Researcher: The target is a gammaproteobacterial glucose-6-phosphate 1-dehydrogenase, possibly just one domain of it: MNIENCCIVIFGASGDLTFRKLIPALYNLHKVGRLGEHFSVLGVARTELSDEQFRAKMRDALIKFENASGETLDEFCSHLYYQAVNTSDALDYVKLLPRLDNLHDKYGSAGNTLYYLSTPPSLYGVIQNAWQHTA

The starting design is a 69-residue minibinder: MLRYTKTEVTPTEVLFLIEGTNVELRIRREGGVRYASVITDDESLSKDFFRRAFDLAFQLRNDPNLRFA

Modelled complex:
Amino acid sequence: MNIENCCIVIFGASGDLTFRKLIPALYNLHKVGRLGEHFSVLGVARTELSDEQFRAKMRDALIKFENASGETLDEFCSHLYYQAVNTSDALDYVKLLPRLDNLHDKYGSAGNTLYYLSTPPSLYGVIQNAWQHTA
Amino acid sequence: MLRYTKTEVTPTEVLFLIEGTNVELRIRREGGVRYASVITDDESLSKDFFRRAFDLAFQLRNDPNLRFA
Repeated sequence: MNIENCCIVIFGASGDLTFRKLIPALYNLHKVGRLGEHFSVLGVARTELSDEQFRAKMRDALIKFENASGETLDEFCSHLYYQAVNTSDALDYVKLLPRLDNLHDKYGSAGNTLYYLSTPPSLYGVIQNAWQHTA
Repeated sequence: MLRYTKTEVTPTEVLFLIEGTNVELRIRREGGVRYASVITDDESLSKDFFRRAFDLAFQLRNDPNLRFA
């Protein structure tokens, strides 16, 4: 079964876990056809990065840790996106709503979202409340 | 193959614990749409573990036989 038409949201995406493990794990799923053609990855963290800066960081990590190269690497990285949020301000997480809407439209994922939550449990309630008010 | 145990069932959520870890998988239902979450702060887990955990989370989200309360 493919993981088709979904947006994968990674909270805490600027941390070392993302570079060394999470993005490589998703890249390996992509290589074996498990993500399909219509996936997106949205990294969320405090660090101010553009989509292009996030892609460059993840590309470098994949080259270093996965020996990635060529068209498969380029295609995977083109599906990566980033949104900086002030993680100390719960209301700032509403920025994710238009980003998710745009990604779901672009990839036809229709609200199919997988969340990775590496943040402390106290922040999960804030994120879930924002999600519930928009779903 | 990750082994897991169902730990909670509500009208809107089904929770699983991946055995031997603190990793929780949550399948939430709202408006006929299902959402999956992989929840952990354990940085010692391998990238192969995370690959398997993501795959399992999507399998559970898509399982038509998954029962909510």

How does it sit?

Modeller: All structures and outcomes here are computed, so experiments might show something different. The binder's fourth strand pairs with the backbone of target Thr113, Tyr115 and Leu117. Its helix lays Phe50, Phe54 and Phe58 on a largely hydrophobic surface, while binder Lys47 and Asp55 form salt bridges with target Glu66 and Arg34.

Researcher: What is the expected effect of Glu43Trp?

Modeller: It is expected to diminish binding greatly. Glu43, in a binder loop, hydrogen-bonds through its backbone to target Lys21. The mutant cannot be placed reliably, so a poor fit for the bulky indole is only a guess.

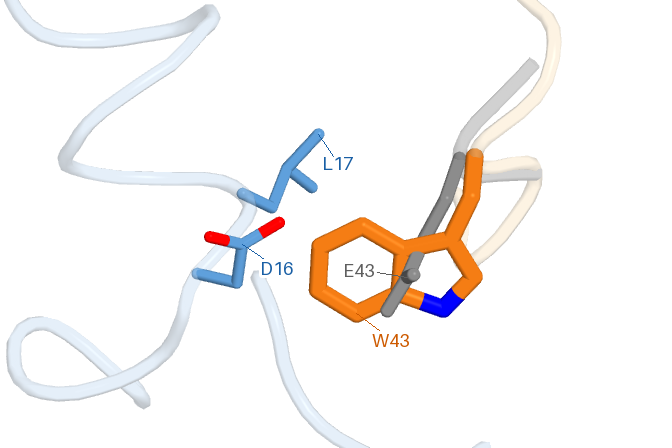
Glu43Trp near target Asp16 and Leu17, with the old side chain gray, the new one orange and target residues blue. In every panel, a dashed line is a polar contact in that particular model; the text follows the consensus of the predictions, so the two can differ.

Researcher: Does Phe50Val outperform the starting design?

Modeller: No, it is predicted to underperform. The ring rests against target Leu17, Lys21, Leu22 and Tyr116, whereas valine reaches only Leu22 and Ala25. It probably leaves this site underfilled.

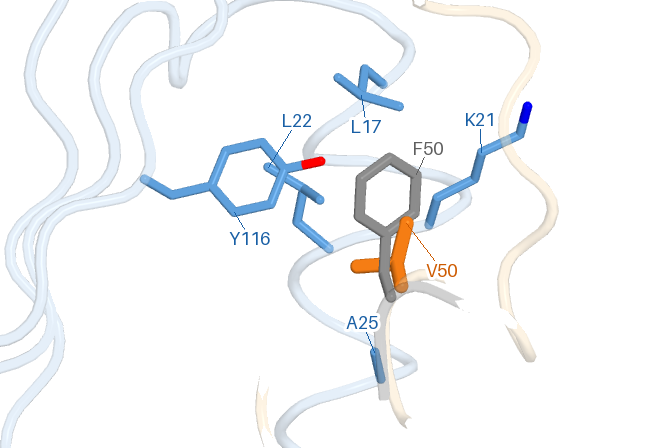
Phe50Val among target Leu17, Lys21, Leu22, Ala25 and Tyr116.

Researcher: What is the effect of Phe50Ile+Phe58Tyr?

Modeller: Negative, by prediction. One helix ring is removed, and another gains a hydroxyl where it lay against target Ile3, Cys6, Ile8 and Leu114. Either could hurt, but the pose is too uncertain to say.

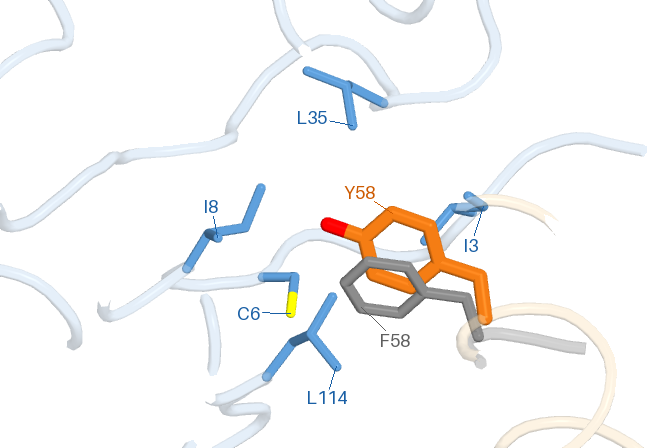
Phe58Tyr beside target Ile3, Cys6, Ile8 and Leu114.

Researcher: Does Val33Lys+Phe58Leu compromise binding?

Modeller: No, it is a predicted improvement, and both substitutions carry forward. On the fourth strand, Val33 only grazed target Gly111, while lysine hydrogen-bonds to the backbone of target Ala110. Of the old ring's target partners, Leu58 keeps only Leu114. The new bond may help, but the two effects cannot be separated.

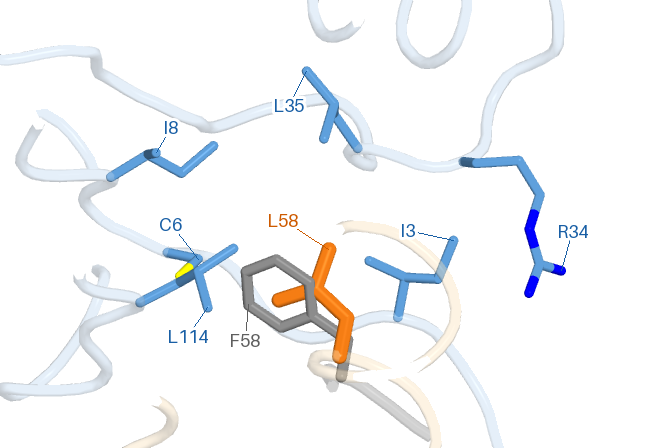
Phe58Leu with target Ile3, Cys6, Ile8 and Leu114.

Researcher: Is Ser37Val+Lys47His+Arg51Leu an improvement on the best design so far?

Modeller: No, it is modelled as a large step backward. Val37, on the pairing strand, trades a hydrogen bond to target Tyr124 for hydrophobic contacts. On the helix, His47 bonds to target Ala25 and Asn28 but forfeits the Glu66 salt bridge, and Leu51 loses target Ala25. A backbone bond to target Thr113 also goes. Removing the charge pair may be part of the cost.

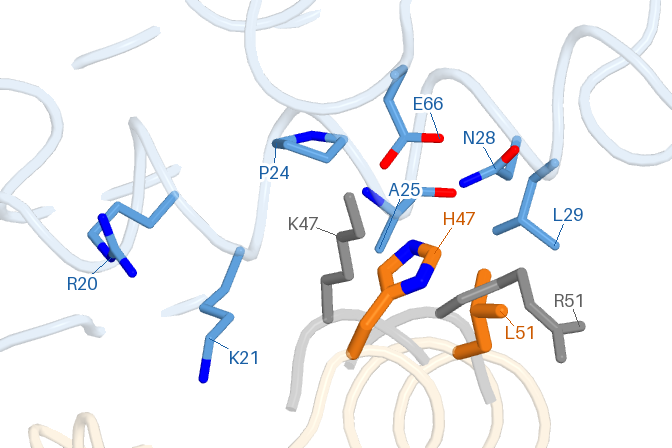
Lys47His and Arg51Leu near target Ala25, Asn28, Leu29 and Glu66.

Researcher: Does Ser37Ala weaken or strengthen the grip?

Modeller: It strengthens the predicted grip and is kept. Serine's hydrogen bond to target Tyr124 gives way to a methyl group against target Trp131. A small nonpolar group may suit these aromatic surroundings, where a hydroxyl must pay for shedding water.

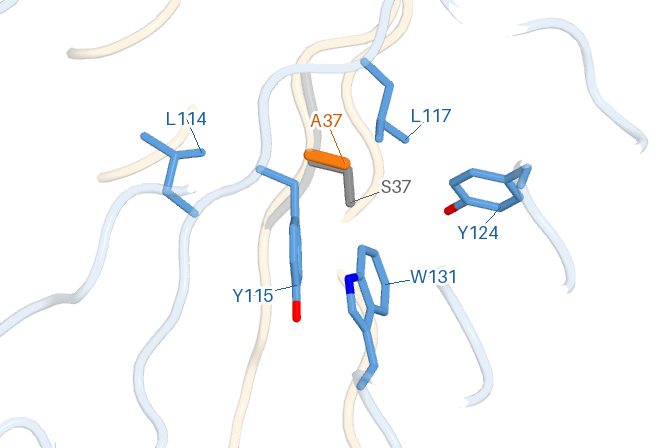
Ser37Ala beside target Tyr115, Leu117, Tyr124 and Trp131.

Researcher: What should Arg34Tyr+Ile39Gln do to binding?

Modeller: It is expected to diminish it sharply. Both lie on the binder's fourth strand. Tyr34 gains a backbone bond to target Gly111, where arginine made little contact. Gln39 keeps isoleucine's contacts with target Leu117 and Tyr124 and adds a hydrogen bond to Gln128, though binder Lys33 loses its bond. The contacts do not readily explain the drop, but an amide against hydrophobic neighbors may be costly.

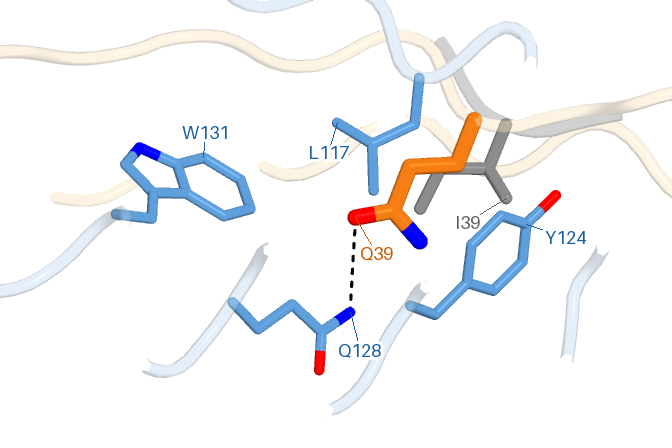
Ile39Gln with target Leu117, Tyr124, Gln128 and Trp131.

Researcher: Does Glu13Asp+Arg28Lys outperform the best design so far?

Modeller: No, it is predicted to fall far short. These residues, on the second and third strands, keep their charges but lose reach. Asp13 gives up faint contacts with target Gln128 and Trp131, and Lys28 only brushes the Trp131 ring that arginine lay against. Arginine's flat guanidinium may suit that ring better, although it is not changed alone.

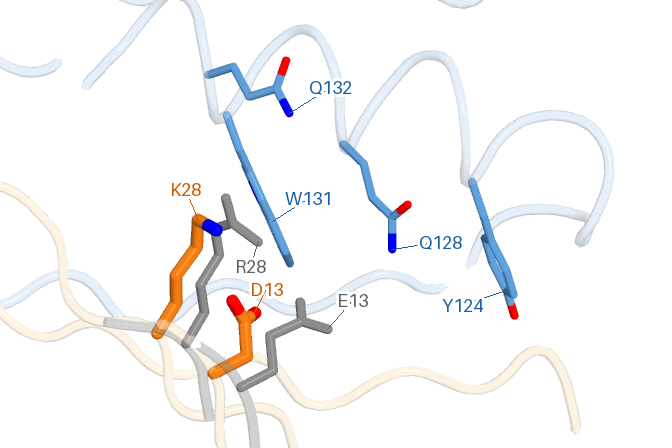
Arg28Lys and Glu13Asp near target Gln128, Trp131 and Gln132.

Researcher: Briefly, what is the effect of Glu43Gln+Asp55Thr+Leu58Arg?

Modeller: Strongly negative, as computed. Gln43 loses a contact with target Leu17, and Thr55 loses the salt bridge to target Arg34. Arg58 leaves target Leu114 to bond with the backbone of that same target arginine. Giving up both a charge pair and hydrophobic packing plausibly outweighs the new bond.

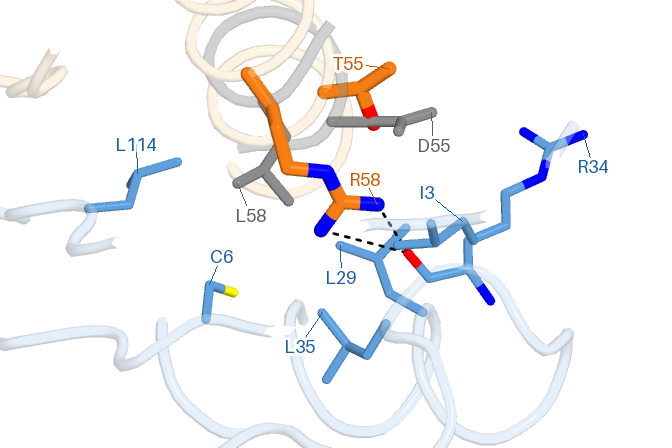
Leu58Arg and Asp55Thr beside target Leu29, Arg34 and Leu114.

Researcher: Does Thr40Ile+Arg61Tyr compromise binding?

Modeller: Yes, it is predicted to. Ile40 still pairs with target Leu117 but lacks threonine's backbone hydrogen bond to target Tyr116. On the helix, Tyr61 touches target Cys6 as arginine did. Binder Arg34 gains a salt bridge to target Glu4, while binder Lys33 loses its bond. The missing hydrogen bonds may contribute.

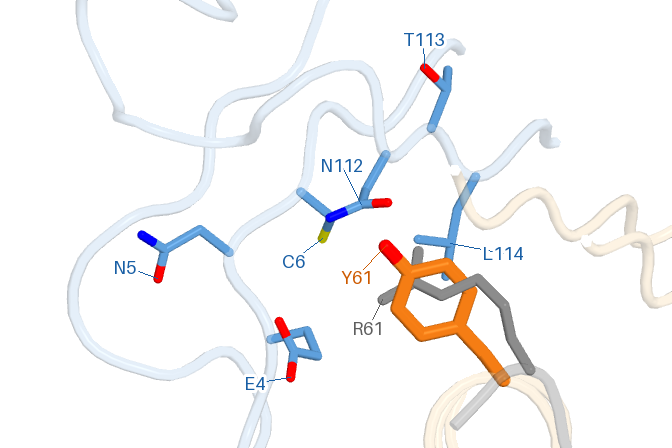
Arg61Tyr near target Glu4, Cys6 and Asn112.

Researcher: Is Glu13Gln+Arg51Tyr predicted to be an improvement?

Modeller: No, it is roughly equal and is not kept. Gln13 has no lasting target contact. Tyr51 stays on target Leu29 and exchanges Ala25 for Asn28, suggesting that this helix position can do without a positive charge.

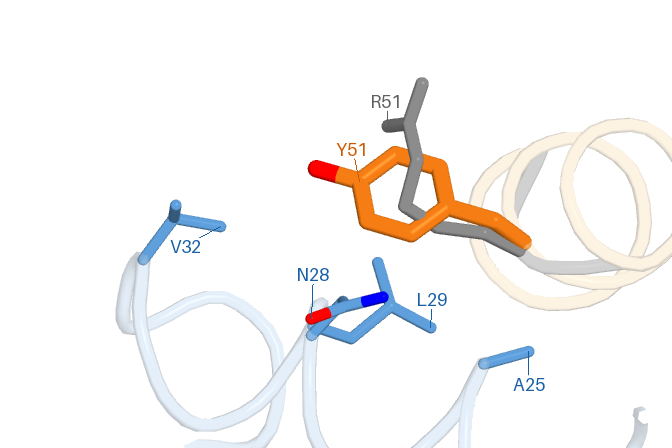
Arg51Tyr with target Ala25, Asn28 and Leu29.

Researcher: Does Ala36Arg weaken or strengthen the grip?

Modeller: It weakens the modelled grip greatly. Alanine's backbone pairs with target Thr113 and Tyr115. Arginine instead reaches target Trp131, Thr134 and Ala135, and binder Ala37 takes over the pairing. The long side chain apparently forces the strand out of register locally, which its new contacts do not repay.

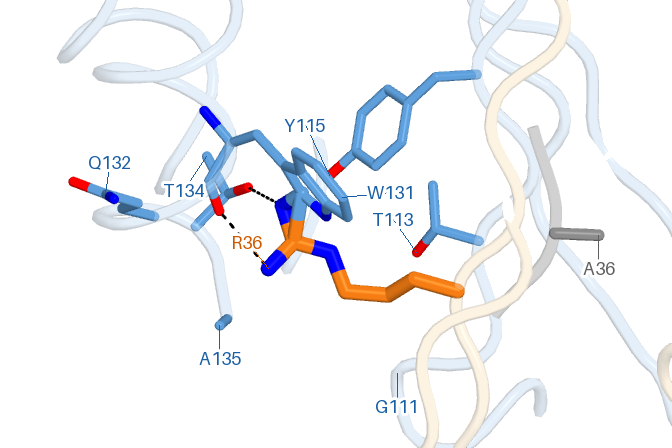
Ala36Arg, with the old binder laid onto the new pose, near target Thr113, Tyr115, Trp131 and Thr134.

Researcher: What is the expected effect of Glu43Gln+Phe50Arg?

Modeller: Binding is expected to be much weaker. Gln43 again loses target Leu17. Arg50 keeps the ring's neighbors and hydrogen-bonds to target Tyr116, but brings a positive charge close to target Lys21. Repulsion and charge burial are likely costs, though Gln43 may share the blame.

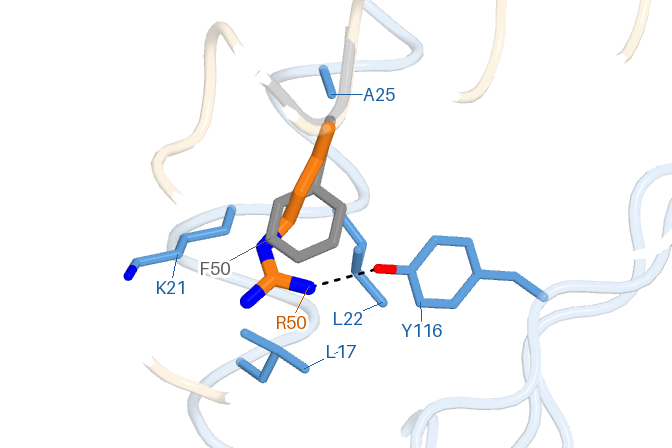
Phe50Arg among target Leu17, Lys21, Leu22 and Tyr116.

Researcher: Does Glu13Arg+Phe54Tyr outperform the best design so far?

Modeller: Yes, it is predicted to, and both carry forward. Arg13 makes no stable target contact. The ring at 54 keeps target Leu26 and Leu114 but shifts from Leu22, Ala25 and Tyr116 toward Ile8, Leu29 and Leu35. Either the repacking or the altered charge could be responsible.

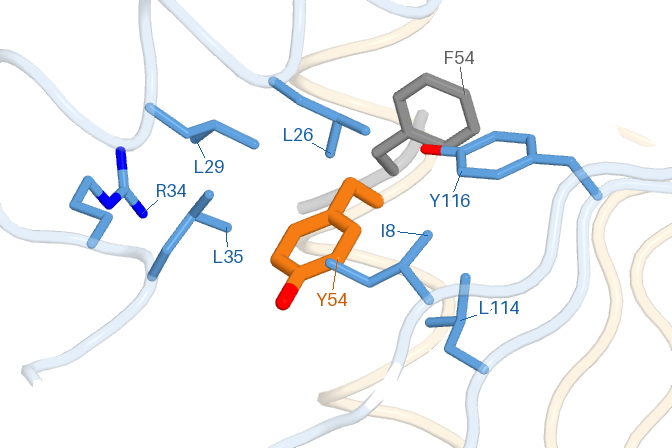
Phe54Tyr among target Ile8, Leu26, Leu29, Leu35 and Leu114.

Researcher: What is the effect of Lys6Ile+Tyr54Phe+Arg61Met?

Modeller: Positive, by prediction, and all three are kept. Position 6, on the first strand, has no steady target contact before or after. Phe54 returns to target Leu22, Ala25 and Tyr116. Met61 settles against target Asn112 and Thr113, while the salt bridge to target Glu4 passes from binder Arg61 to binder Arg34. No substitution can be credited alone, but the tyrosine hydroxyl appears dispensable.

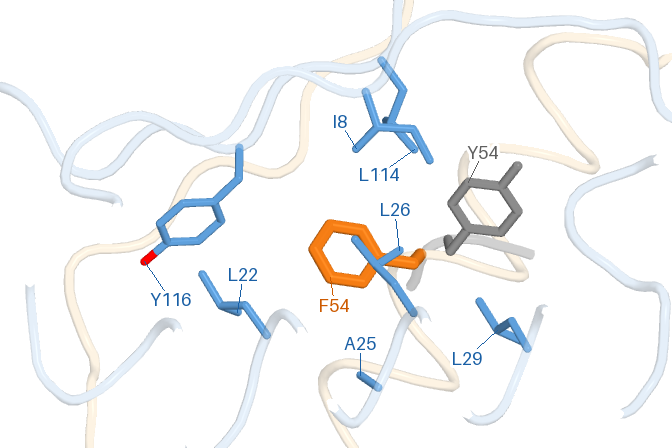
Tyr54Phe with target Leu22, Ala25, Leu26 and Tyr116.

Researcher: Does Lys33Val+Ala37Ser+Leu58Phe compromise binding?

Modeller: No, this mutant is predicted to roughly match the best design so far, which stays. Val33 touches target Gly111 as lysine did, and position 37 makes only light contact either way. Phe58 exchanges target Leu114 for Glu4 and Cys6, while binder Arg34 loses its salt bridge. These are all starting residues restored, so the earlier gains seem to depend on context.

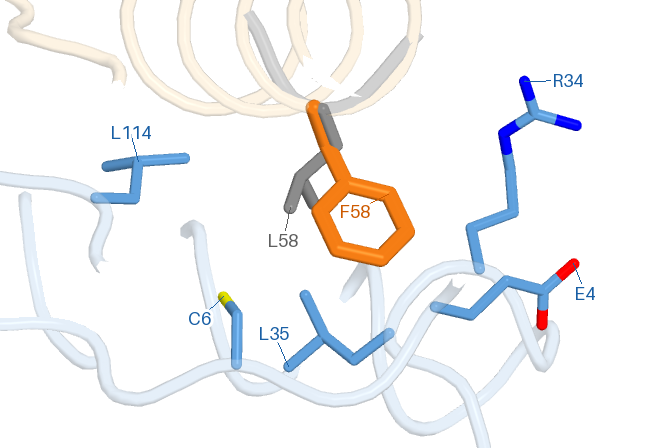
Leu58Phe near target Glu4, Cys6 and Leu114.

Researcher: Which design is best overall?

Modeller: The one carrying Lys6Ile+Glu13Arg+Val33Lys+Ser37Ala+Phe58Leu+Arg61Met. It is predicted to bind far better than the start, and its interface is modelled with confidence: MLRYTITEVTPTRVLFLIEGTNVELRIRREGGKRYAAVITDDESLSKDFFRRAFDLALQLMNDPNLRFA

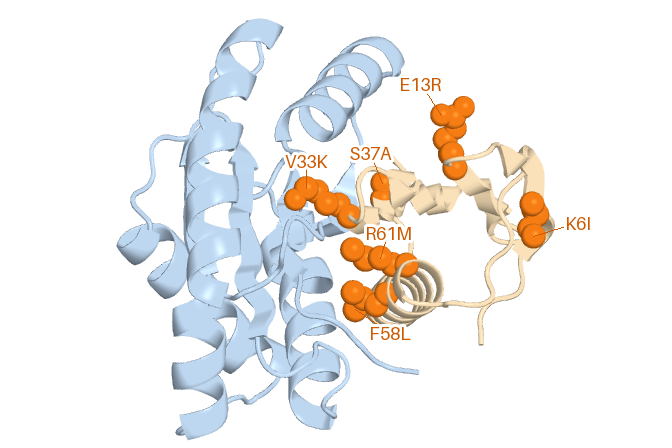
The final complex, with the target pale blue, the binder pale orange and side chains that differ from the start as orange spheres.

Researcher: What does this target want from a binder?

Modeller: The predictions favor a strand paired with target residues 113 to 117, through binder Arg34, Ala36, Val38 and Thr40. They favor a small residue at 36 and alanine or serine at 37. Hydrophobic Ile39, and Arg28 against target Trp131, look worth keeping, though that evidence comes from combined substitutions.

On the binder's helix, they favor phenylalanine at 50, an aromatic ring at 54 and a hydrophobic residue at 58, flanked by Lys47 and Asp55 pairing with target Glu66 and Arg34. Binder position 51 seems tolerant, and methionine fits at 61. In the loop they favor keeping Glu43, since every mutant replacing it fares much worse.

They argue against shrinking the side chain at 50, putting charge into the hydrophobic patch and adding bulk that shifts the strand's register, even when new hydrogen bonds appear in exchange.